The target is subunit E of bacterial NADH-quinone oxidoreductase, part of respiratory complex I.

Target sequence: MSKADLANILSVDAVEEINVWIKKYPSNRKRSAIIPALTIAQEELGYLATKTMDAVADYLEIPHIAAYEVATFYSMFALEPQGKHVISLCTNVSCMLAGSEELKQWFHDELGITPGETSDDGRITLKEVECLAACGGAPMLEVDKQYHENLDVTKLAHLIKELP

Starting binder, an 89-residue miniprotein: SRRDEELLEEFLRRLREETREFERELEELRRRGELRRGNRAFLKRFLRRVMELFAEYAARVEEDEYYDRIERLFYRAFEEGVEKYRRAR

Backbone model:
């Protein structure tokens, strides 16, 4: 069951690469291949859906919860589809005082998303971060590694509208 | 065992060498401005080296205690590498 499920989710090449890793470990320690297996799956699919993590766990003969624990513990793994643009909104105290909550409300009201979510059209993933290492530019956010400072909802609306 | 203890010590030494080389190259790429547009191939190469190093020692260690210690060191190095890369960008 689990072997057929993984083959339905990942390409033949990805499954074979996972097999190479599994063979490197003692037969009673297949779980040690969990990091390479999840990495390979995420590289091919962009994120780790629950069914993907379950299929990997079945393939390694470990409980589903074990794969979920690894995927949630290590910061490299994405458990939700990543939007075309990833927006990190600064919500530290300085940004809150300067109005970041209004920006957060704008995302909710206009795009139907809160931090951790991706818009229905697949364009925008919103995240919260405590610090963007920018001084004095609150409220600010990062769009695809570019900082945008001194925002208000009008400027935010224009910024989002102009994204491809 | 003494054999497994020596394997753990060797793993630690090689892991430190890989991490130091990664940090050195990461700083060079940062200084040149080459990290800005997501030089993820560099990170992927490091993570693969660390995974391969772990696999090498996982195949040789016999006692569960030492296996688990090597595995924990691997997980720590893996996550720390990702974090260092993210902070340097």
């Amino acid at each position: 069951m689990s072997k057929a499920d993984l083959a339905n989710i990942l390409s033949v090449d990805a499954v074979e690469e996972i097999n190479v890793w599994i063979k490197k470990y003692p037969s009673n320690r297949k779980r040690s291949a969990i990091i390479p297996a999840l990495t390979i799956a995420q590289e091919e699919l962009g994120y780790l859906a629950t069914k993907t993590m379950d299929a990997v766990a079945d393939y390694l003969e470990i409980p589903h919860i074990a794969a979920y624990e690894v995927a949630t513990f290590y910061s490299m793994f994405a458990l939700e589809p990543q939007g075309k643009h990833v927006i990190s909104l600064c919500t530290n105290v300085s940004c809150m005082l300067a109005g970041s909550e209004e920006l957060k409300q704008w995302f909710h009201d206009e795009l139907g998303i809160t931090p951790g979510e991706t818009s229905d059209d697949g364009r925008i993933t919103l995240k919260e971060v405590e610090c963007l290492a920018a001084c004095g530019g609150a409220p600010m956010l990062e769009v695809d590694k570019q900082y945008h400072e001194n925002l208000d909802v009008t400027k935010l609306a224009h910024l989002i509208k102009e994204l491809p | 065992s003494r054999r497994d203890e020596e394997l753990l010590e060797e793993f630690l030494r090689r892991l430190r060498e890989e991490t130091r080389e990664f940090e050195r190259e990461l700083e060079e790429l940062r200084r040149r401005g080459e990290l800005r547009r997501g030089n993820r191939a560099f990170l992927k190469r490091f993570l693969r080296r660390v995974m391969e190093l772990f696999a090498e020692y996982a195949a040789r260690v016999e006692e569960d205690e030492y296996y688990d210690r090597i595995e924990r060191l691997f997980y720590r190095a893996f996550e720390e590498g990702v974090e260092k890369y993210r902070r340097a960008r």

The site is largely helices and loops. The binder's second helix lies near target Trp21, Lys24 and Tyr25, while its third runs past target Arg29, Ser32, Ile35 and the stretch from Phe73 to Phe77. Every structure and binding effect here is computed, not measured. Each candidate is made from, and compared with, the working design, the best so far.

## Candidate 1

The binder swaps are Phe54Tyr, Tyr67Gln and Tyr75Ile. Phe54 touches target Tyr25 and Ser32, Tyr67 meets target Pro26, Arg29 and Ser32, and Tyr75 lies against target Ile35 and Tyr74. How should this candidate rank in predicted binding?

Far below the starting design. No reliable pose emerges; removing two interface rings may be costly, but no swap is tested alone.

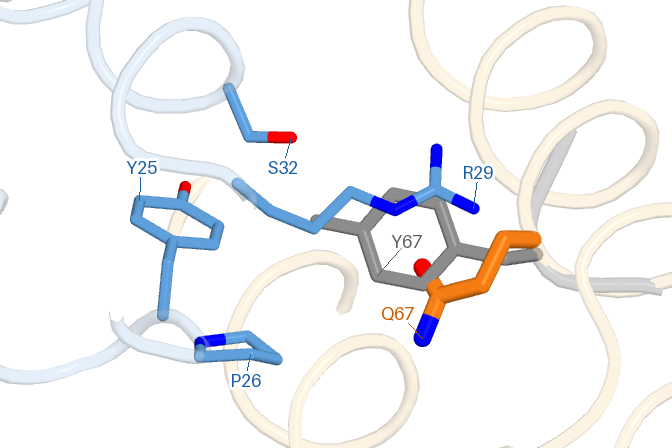
Binder Tyr67Gln near target Pro26, Arg29 and Ser32, with the old side chain gray, the new one orange and target residues blue. In every panel, a dashed line is a polar contact in that particular model; the text counts only contacts that most of the models share.

## Candidate 2

Binder Ala58 touches target Tyr25, while binder Tyr75 and Phe78 share target Ile35. What do Ala58Leu, Tyr75Val and Phe78Arg do to the modelled strength of the complex?

They weaken it greatly, leaving the pose uncertain. Leucine may crowd its neighbor, and arginine brings charge to a greasy patch.

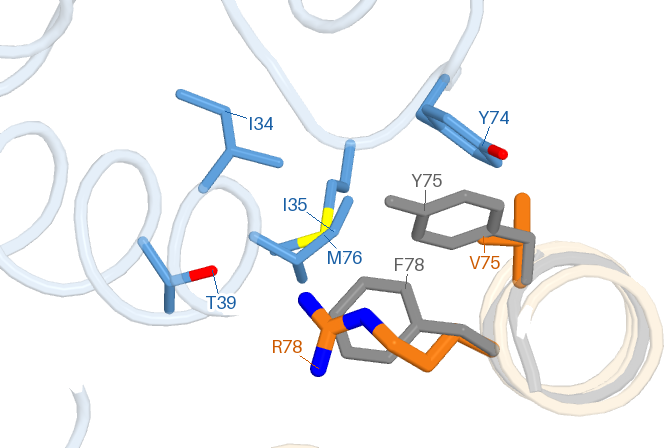
Binder Phe78Arg and Tyr75Val near target Ile35, Tyr74 and Met76.

## Candidate 3

Binder Asp64 forms a salt bridge with target Arg29, and binder Val82 touches target Met76. Are Asp64Tyr and Val82Ile likely to harm binding?

Yes, the prediction worsens. Both new side chains only graze the target, and binder Glu79 loses its hydrogen bonds to target Ser75. Giving up the Asp64 charge pair may contribute.

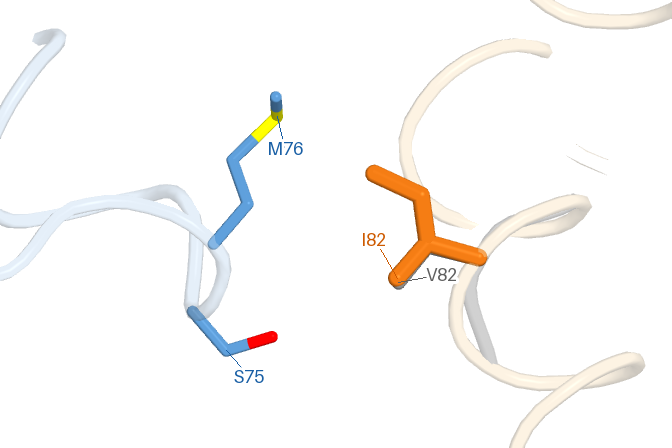
Binder Val82Ile beside target Ser75 and Met76.

## Candidate 4

Binder Arg36 brushes target Lys145 and Gln146, and binder Ala59 just reaches target Lys24. With Arg36Glu and Ala59Tyr, is binding predicted to be tighter?

Yes, and this becomes the working design. Tyr59 rests against target Lys24, Tyr25 and Pro26 and hydrogen-bonds to the backbone of target Lys23 and Tyr25. Glu36 makes no lasting contact, so the tyrosine probably drives the gain, despite lost salt bridges to target Arg31.

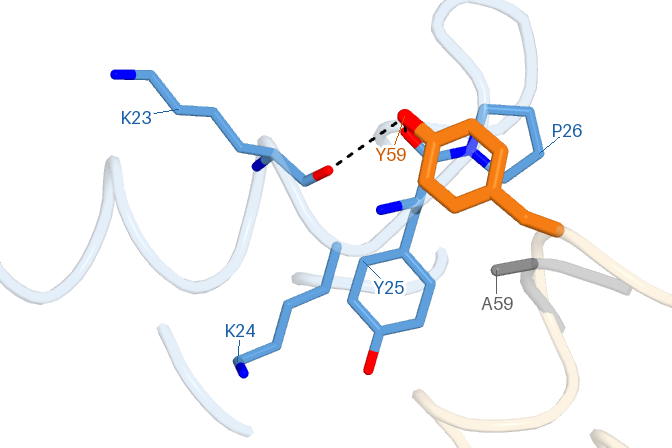
Binder Ala59Tyr beside target Lys23, Lys24, Tyr25 and Pro26.

## Candidate 5

Binder Glu36 has no steady partner, while binder Tyr67 touches target Arg29 and hydrogen-bonds to target Ser32. Glu36Phe with Tyr67Phe leaves predicted binding about equal: true or false?

False; it worsens. Phe36 reaches target Cys131, Ala133 and Tyr147, but the pose shifts and binder Tyr59 loses its backbone hydrogen bonds. Phe67 lacks the hydroxyl for Ser32, which may have helped hold the binder in place.

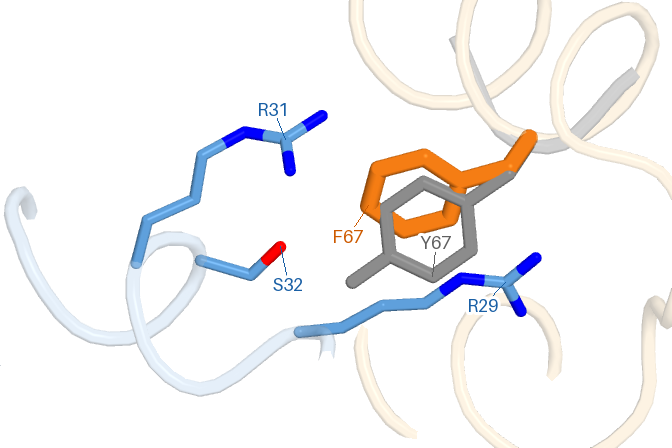
Binder Tyr67Phe near target Arg29, Arg31 and Ser32.

## Candidate 6

Binder Ala55 and Tyr59 both sit against target Lys24 and Tyr25. Is the binder improved by Ala55Glu and Tyr59Glu?

It appears not; predicted binding falls sharply, with no dependable pose. Nearby lysines might seem to invite glutamates, but a close fit and a ring probably matter more.

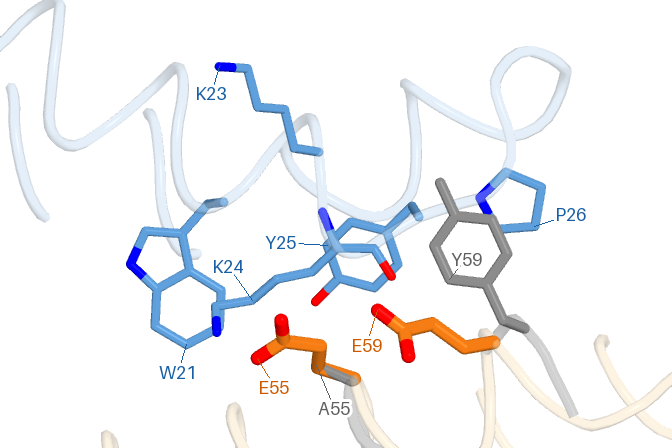
Binder Tyr59Glu and Ala55Glu near target Trp21, Lys24 and Tyr25.

## Candidate 7

Binder Phe74 skims target Ile35, and binder Val82 contacts target Met76. Where should Phe74Tyr with Val82Ile rank?

Above the working design in predicted binding, so both swaps are kept. The binder's new Tyr74 makes only light contact, but Ile82 touches target Tyr74 as well as Met76, and binder Phe78 and Glu79 gain contacts nearby. Better nonpolar packing may outweigh lost hydrogen bonds to target Ser75. Val82Ile's earlier setback may therefore reflect its partner swap.

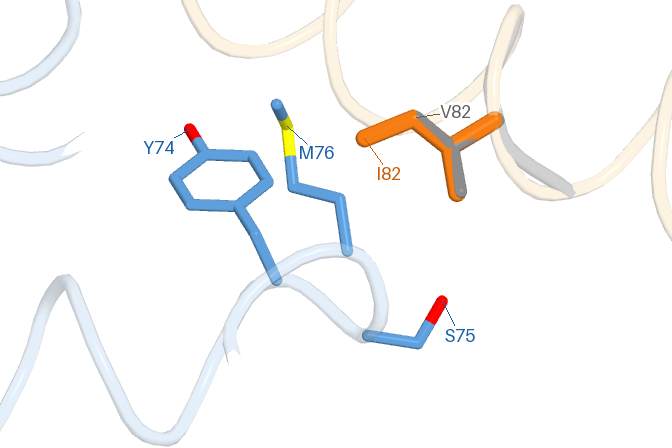
Binder Val82Ile beside target Tyr74, Ser75 and Met76.

## Candidate 8

Binder Phe78 contacts target Ile35, Tyr74 and Met76. Binder Arg89 pairs with target Glu142 but also sits near the like-charged target Lys145. How do Phe78Trp and Arg89Tyr affect the complex?

They are predicted to weaken it. Trp78 keeps the same partners, while Tyr89 trades the salt bridge for glancing contacts. That trade, and looser contact around target Phe73 and Tyr74, may explain the decline.

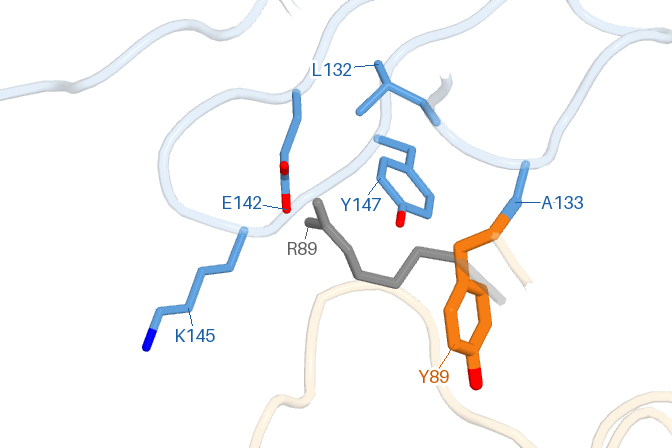
Binder Arg89Tyr near target Glu142, Lys145 and Tyr147.

## Candidate 9

Binder Met51 lies against target Trp21 and Pro36, binder Ala58 against target Tyr25, and binder Arg89 beside target Glu142. Are Met51Ser, Ala58Tyr and Arg89Tyr likely to be harmful?

Yes, severely, according to the model, which finds no convincing pose. Serine gives up nonpolar bulk, and tyrosine may not fit at position 58.

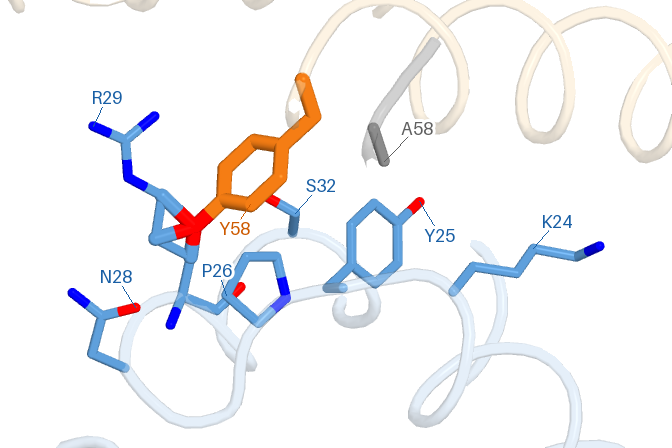
Binder Ala58Tyr near target Tyr25, Pro26 and Arg29.

## Candidate 10

Binder Glu52 touches target Trp21, binder Ala58 faces target Tyr25, and binder Asp64 pairs with target Arg29. Do Glu52Ser, Ala58Arg and Asp64Glu give tighter predicted binding?

No, far weaker, and the placement is uncertain. Glu64 preserves the charge, so suspicion falls more on shortening residue 52 or enlarging residue 58.

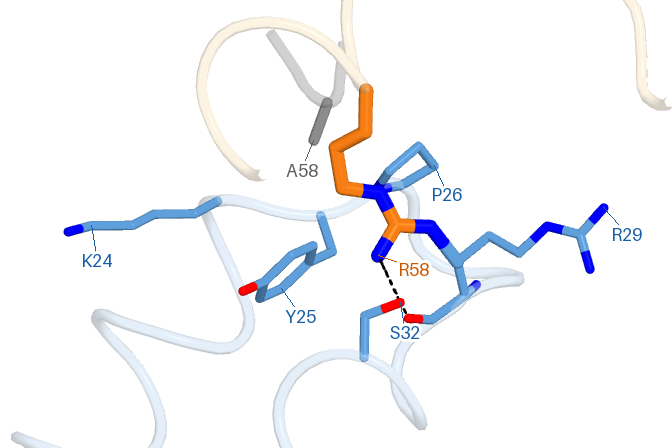
Binder Ala58Arg near target Tyr25, Pro26 and Arg29.

## Candidate 11

Binder Glu36 lacks a partner, binder Phe78 touches target Ile35, Tyr74 and Met76, and binder Glu79 meets target Phe73 and Tyr74. Glu36Arg, Phe78Trp and Glu79Tyr leave predicted binding about equal: true or false?

False; it improves, and all three carry forward. Arg36 hydrogen-bonds to target Tyr147, Trp78 extends to target Phe77, and Tyr79 lies against target Phe73 and Tyr74. Larger rings plausibly suit this aromatic patch, although Trp78 also appeared in a weaker candidate and cannot take sole credit.

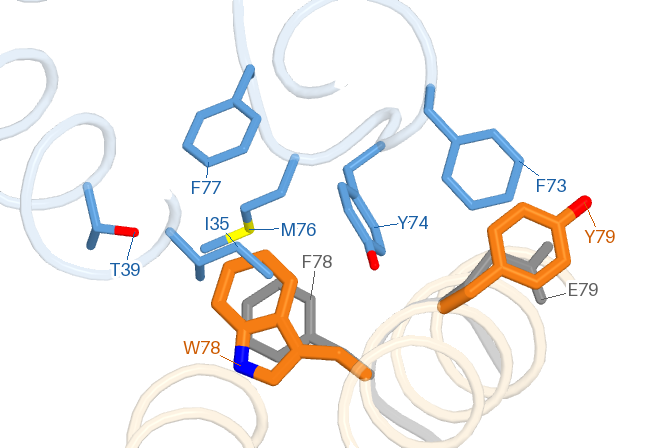
Binder Phe78Trp and Glu79Tyr near target Ile35, Phe73, Tyr74 and Phe77.

## Candidate 12

Binder Tyr59 grips the target from Lys23 to Pro26, and binder Tyr79 touches target Phe73 and Tyr74. Do Tyr59Ala and Tyr79Glu improve the binder?

It appears not; predicted binding drops steeply. The pose shifts, Ala59 only brushes target Lys24, and Glu79 loses target Phe73. The two tyrosines evidently matter, though their shares cannot be separated.

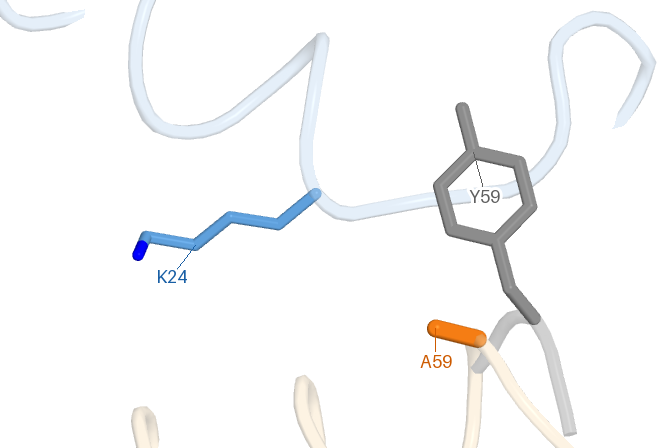
Binder Tyr59Ala beside target Lys24.

## Candidate 13

Binder Arg48 pairs with target Glu17, binder Tyr75 touches target Ile35, and binder Trp78 spans target Ile35, Tyr74, Met76 and Phe77. How should Arg48Phe, Tyr75Ala and Trp78Met rank?

About level in predicted binding, so the working design stays. Met78 retains only target Tyr74, and Ala75 only a backbone hydrogen bond. Phe48, however, settles against target Trp21 and Thr39, and binder Tyr74 closes on target Ile35, perhaps offsetting the losses.

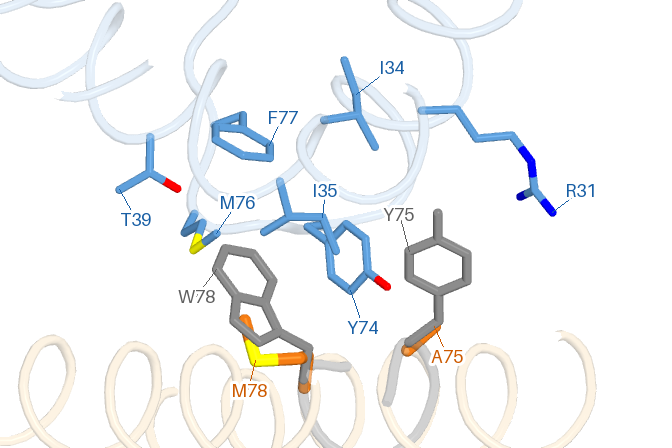
Binder Trp78Met and Tyr75Ala near target Ile35, Tyr74, Met76 and Phe77.

## Candidate 14

Binder Tyr79 contacts target Phe73 and Tyr74, and binder Glu83 hydrogen-bonds to target Ser75. What do Tyr79Asn and Glu83Asp do to the complex?

They greatly weaken it in the model. Asp83 keeps the hydrogen bond, but Asn79 misses target Phe73, and binder Ile82 loses target Tyr74. The missing ring is the likelier cause.

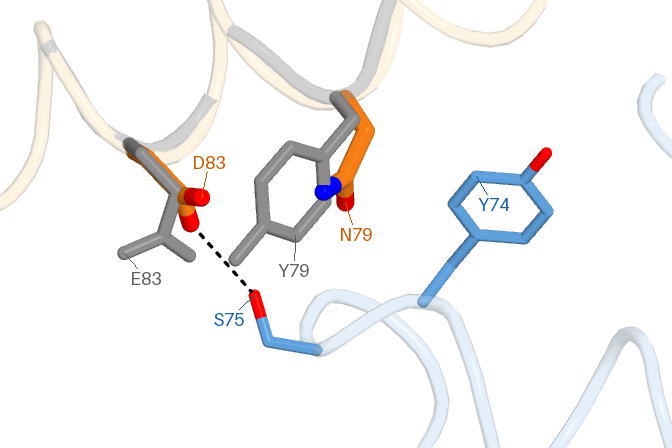
Binder Tyr79Asn and Glu83Asp beside target Tyr74 and Ser75.

## Candidate 15

Binder Arg36 bonds to target Tyr147, binder Glu52 touches target Trp21, and binder Ala58 meets target Tyr25. Are Arg36Lys, Glu52Asp and Ala58Gln likely to hurt?

Yes, predicted binding is far worse, without a trustworthy pose. The first two swaps preserve charge, so crowding at position 58 is again a suspect, as is the shorter residue 52.

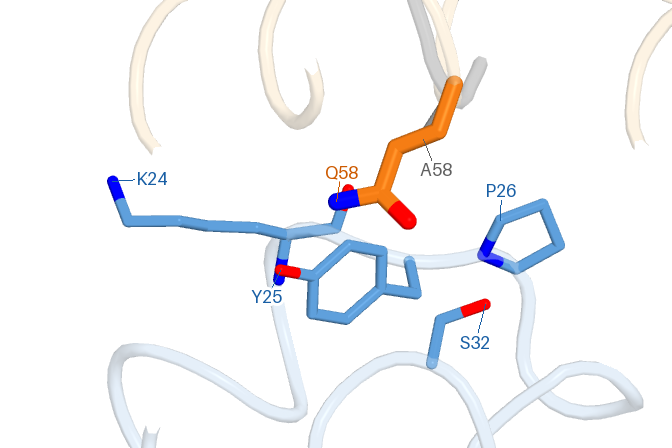
Binder Ala58Gln near target Lys24, Tyr25 and Pro26.

## Candidate 16

Binder Ala55 touches target Lys24, and binder Glu71 hydrogen-bonds to target Ser32. With Ala55Glu and Glu71His, is tighter binding expected?

No, much weaker, with no settled pose. Ala55Glu has now accompanied two steep declines, suggesting little room for a charged side chain, though histidine may contribute.

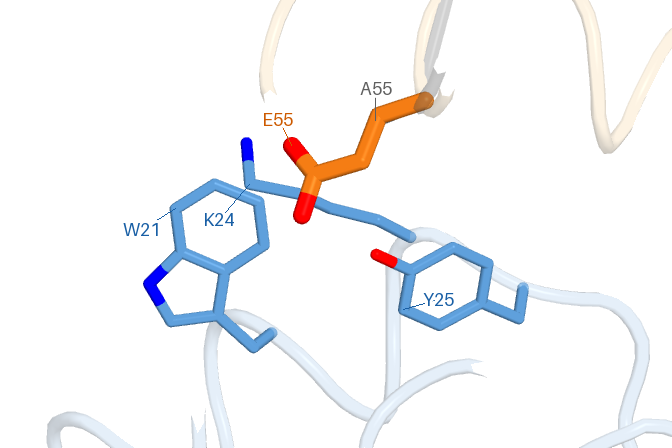
Binder Ala55Glu near target Trp21, Lys24 and Tyr25.

## What the target favors

Candidate 11 is the best overall, with a confidently modelled interface and far better predicted binding than the start. It carries Ala59Tyr, Phe74Tyr, Phe78Trp, Glu79Tyr and Val82Ile, with Arg36 restored.

Final binder: SRRDEELLEEFLRRLREETREFERELEELRRRGELRRGNRAFLKRFLRRVMELFAEYAYRVEEDEYYDRIERLYYRAWYEGIEKYRRAR

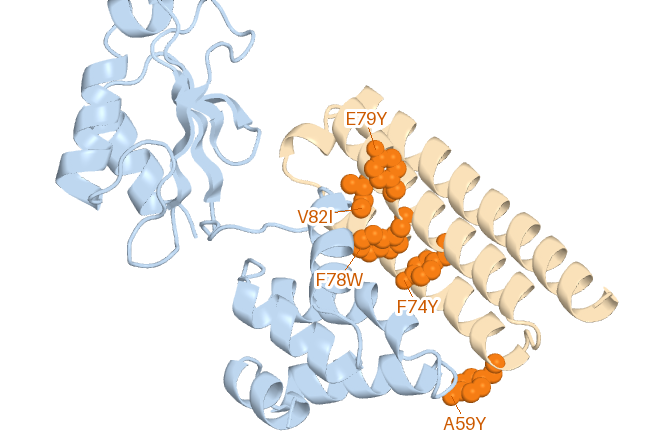
The final complex, with the target pale blue, the binder pale orange and side chains that differ from the start as orange spheres.

The predictions favor a tyrosine at each end of the interface: binder 59, bonding to the backbone around target Lys24, and binder 79, against target Phe73 and Tyr74. Binder Trp78 and Ile82 add nonpolar contact around target Met76, and binder Met51 covers target Trp21. Between the ends, the favored design keeps binder Asp64 and Asp68 for target Arg29, and binder Tyr67 and Glu71 for target Ser32. Binder positions 48, 75 and 78 tolerate at least one combined change.

The predictions argue against enlarging binder Ala55 or Ala58, shortening binder Met51 or Glu52, and removing the rings at 59 and 79. Because every swap came with others, these preferences remain inferences.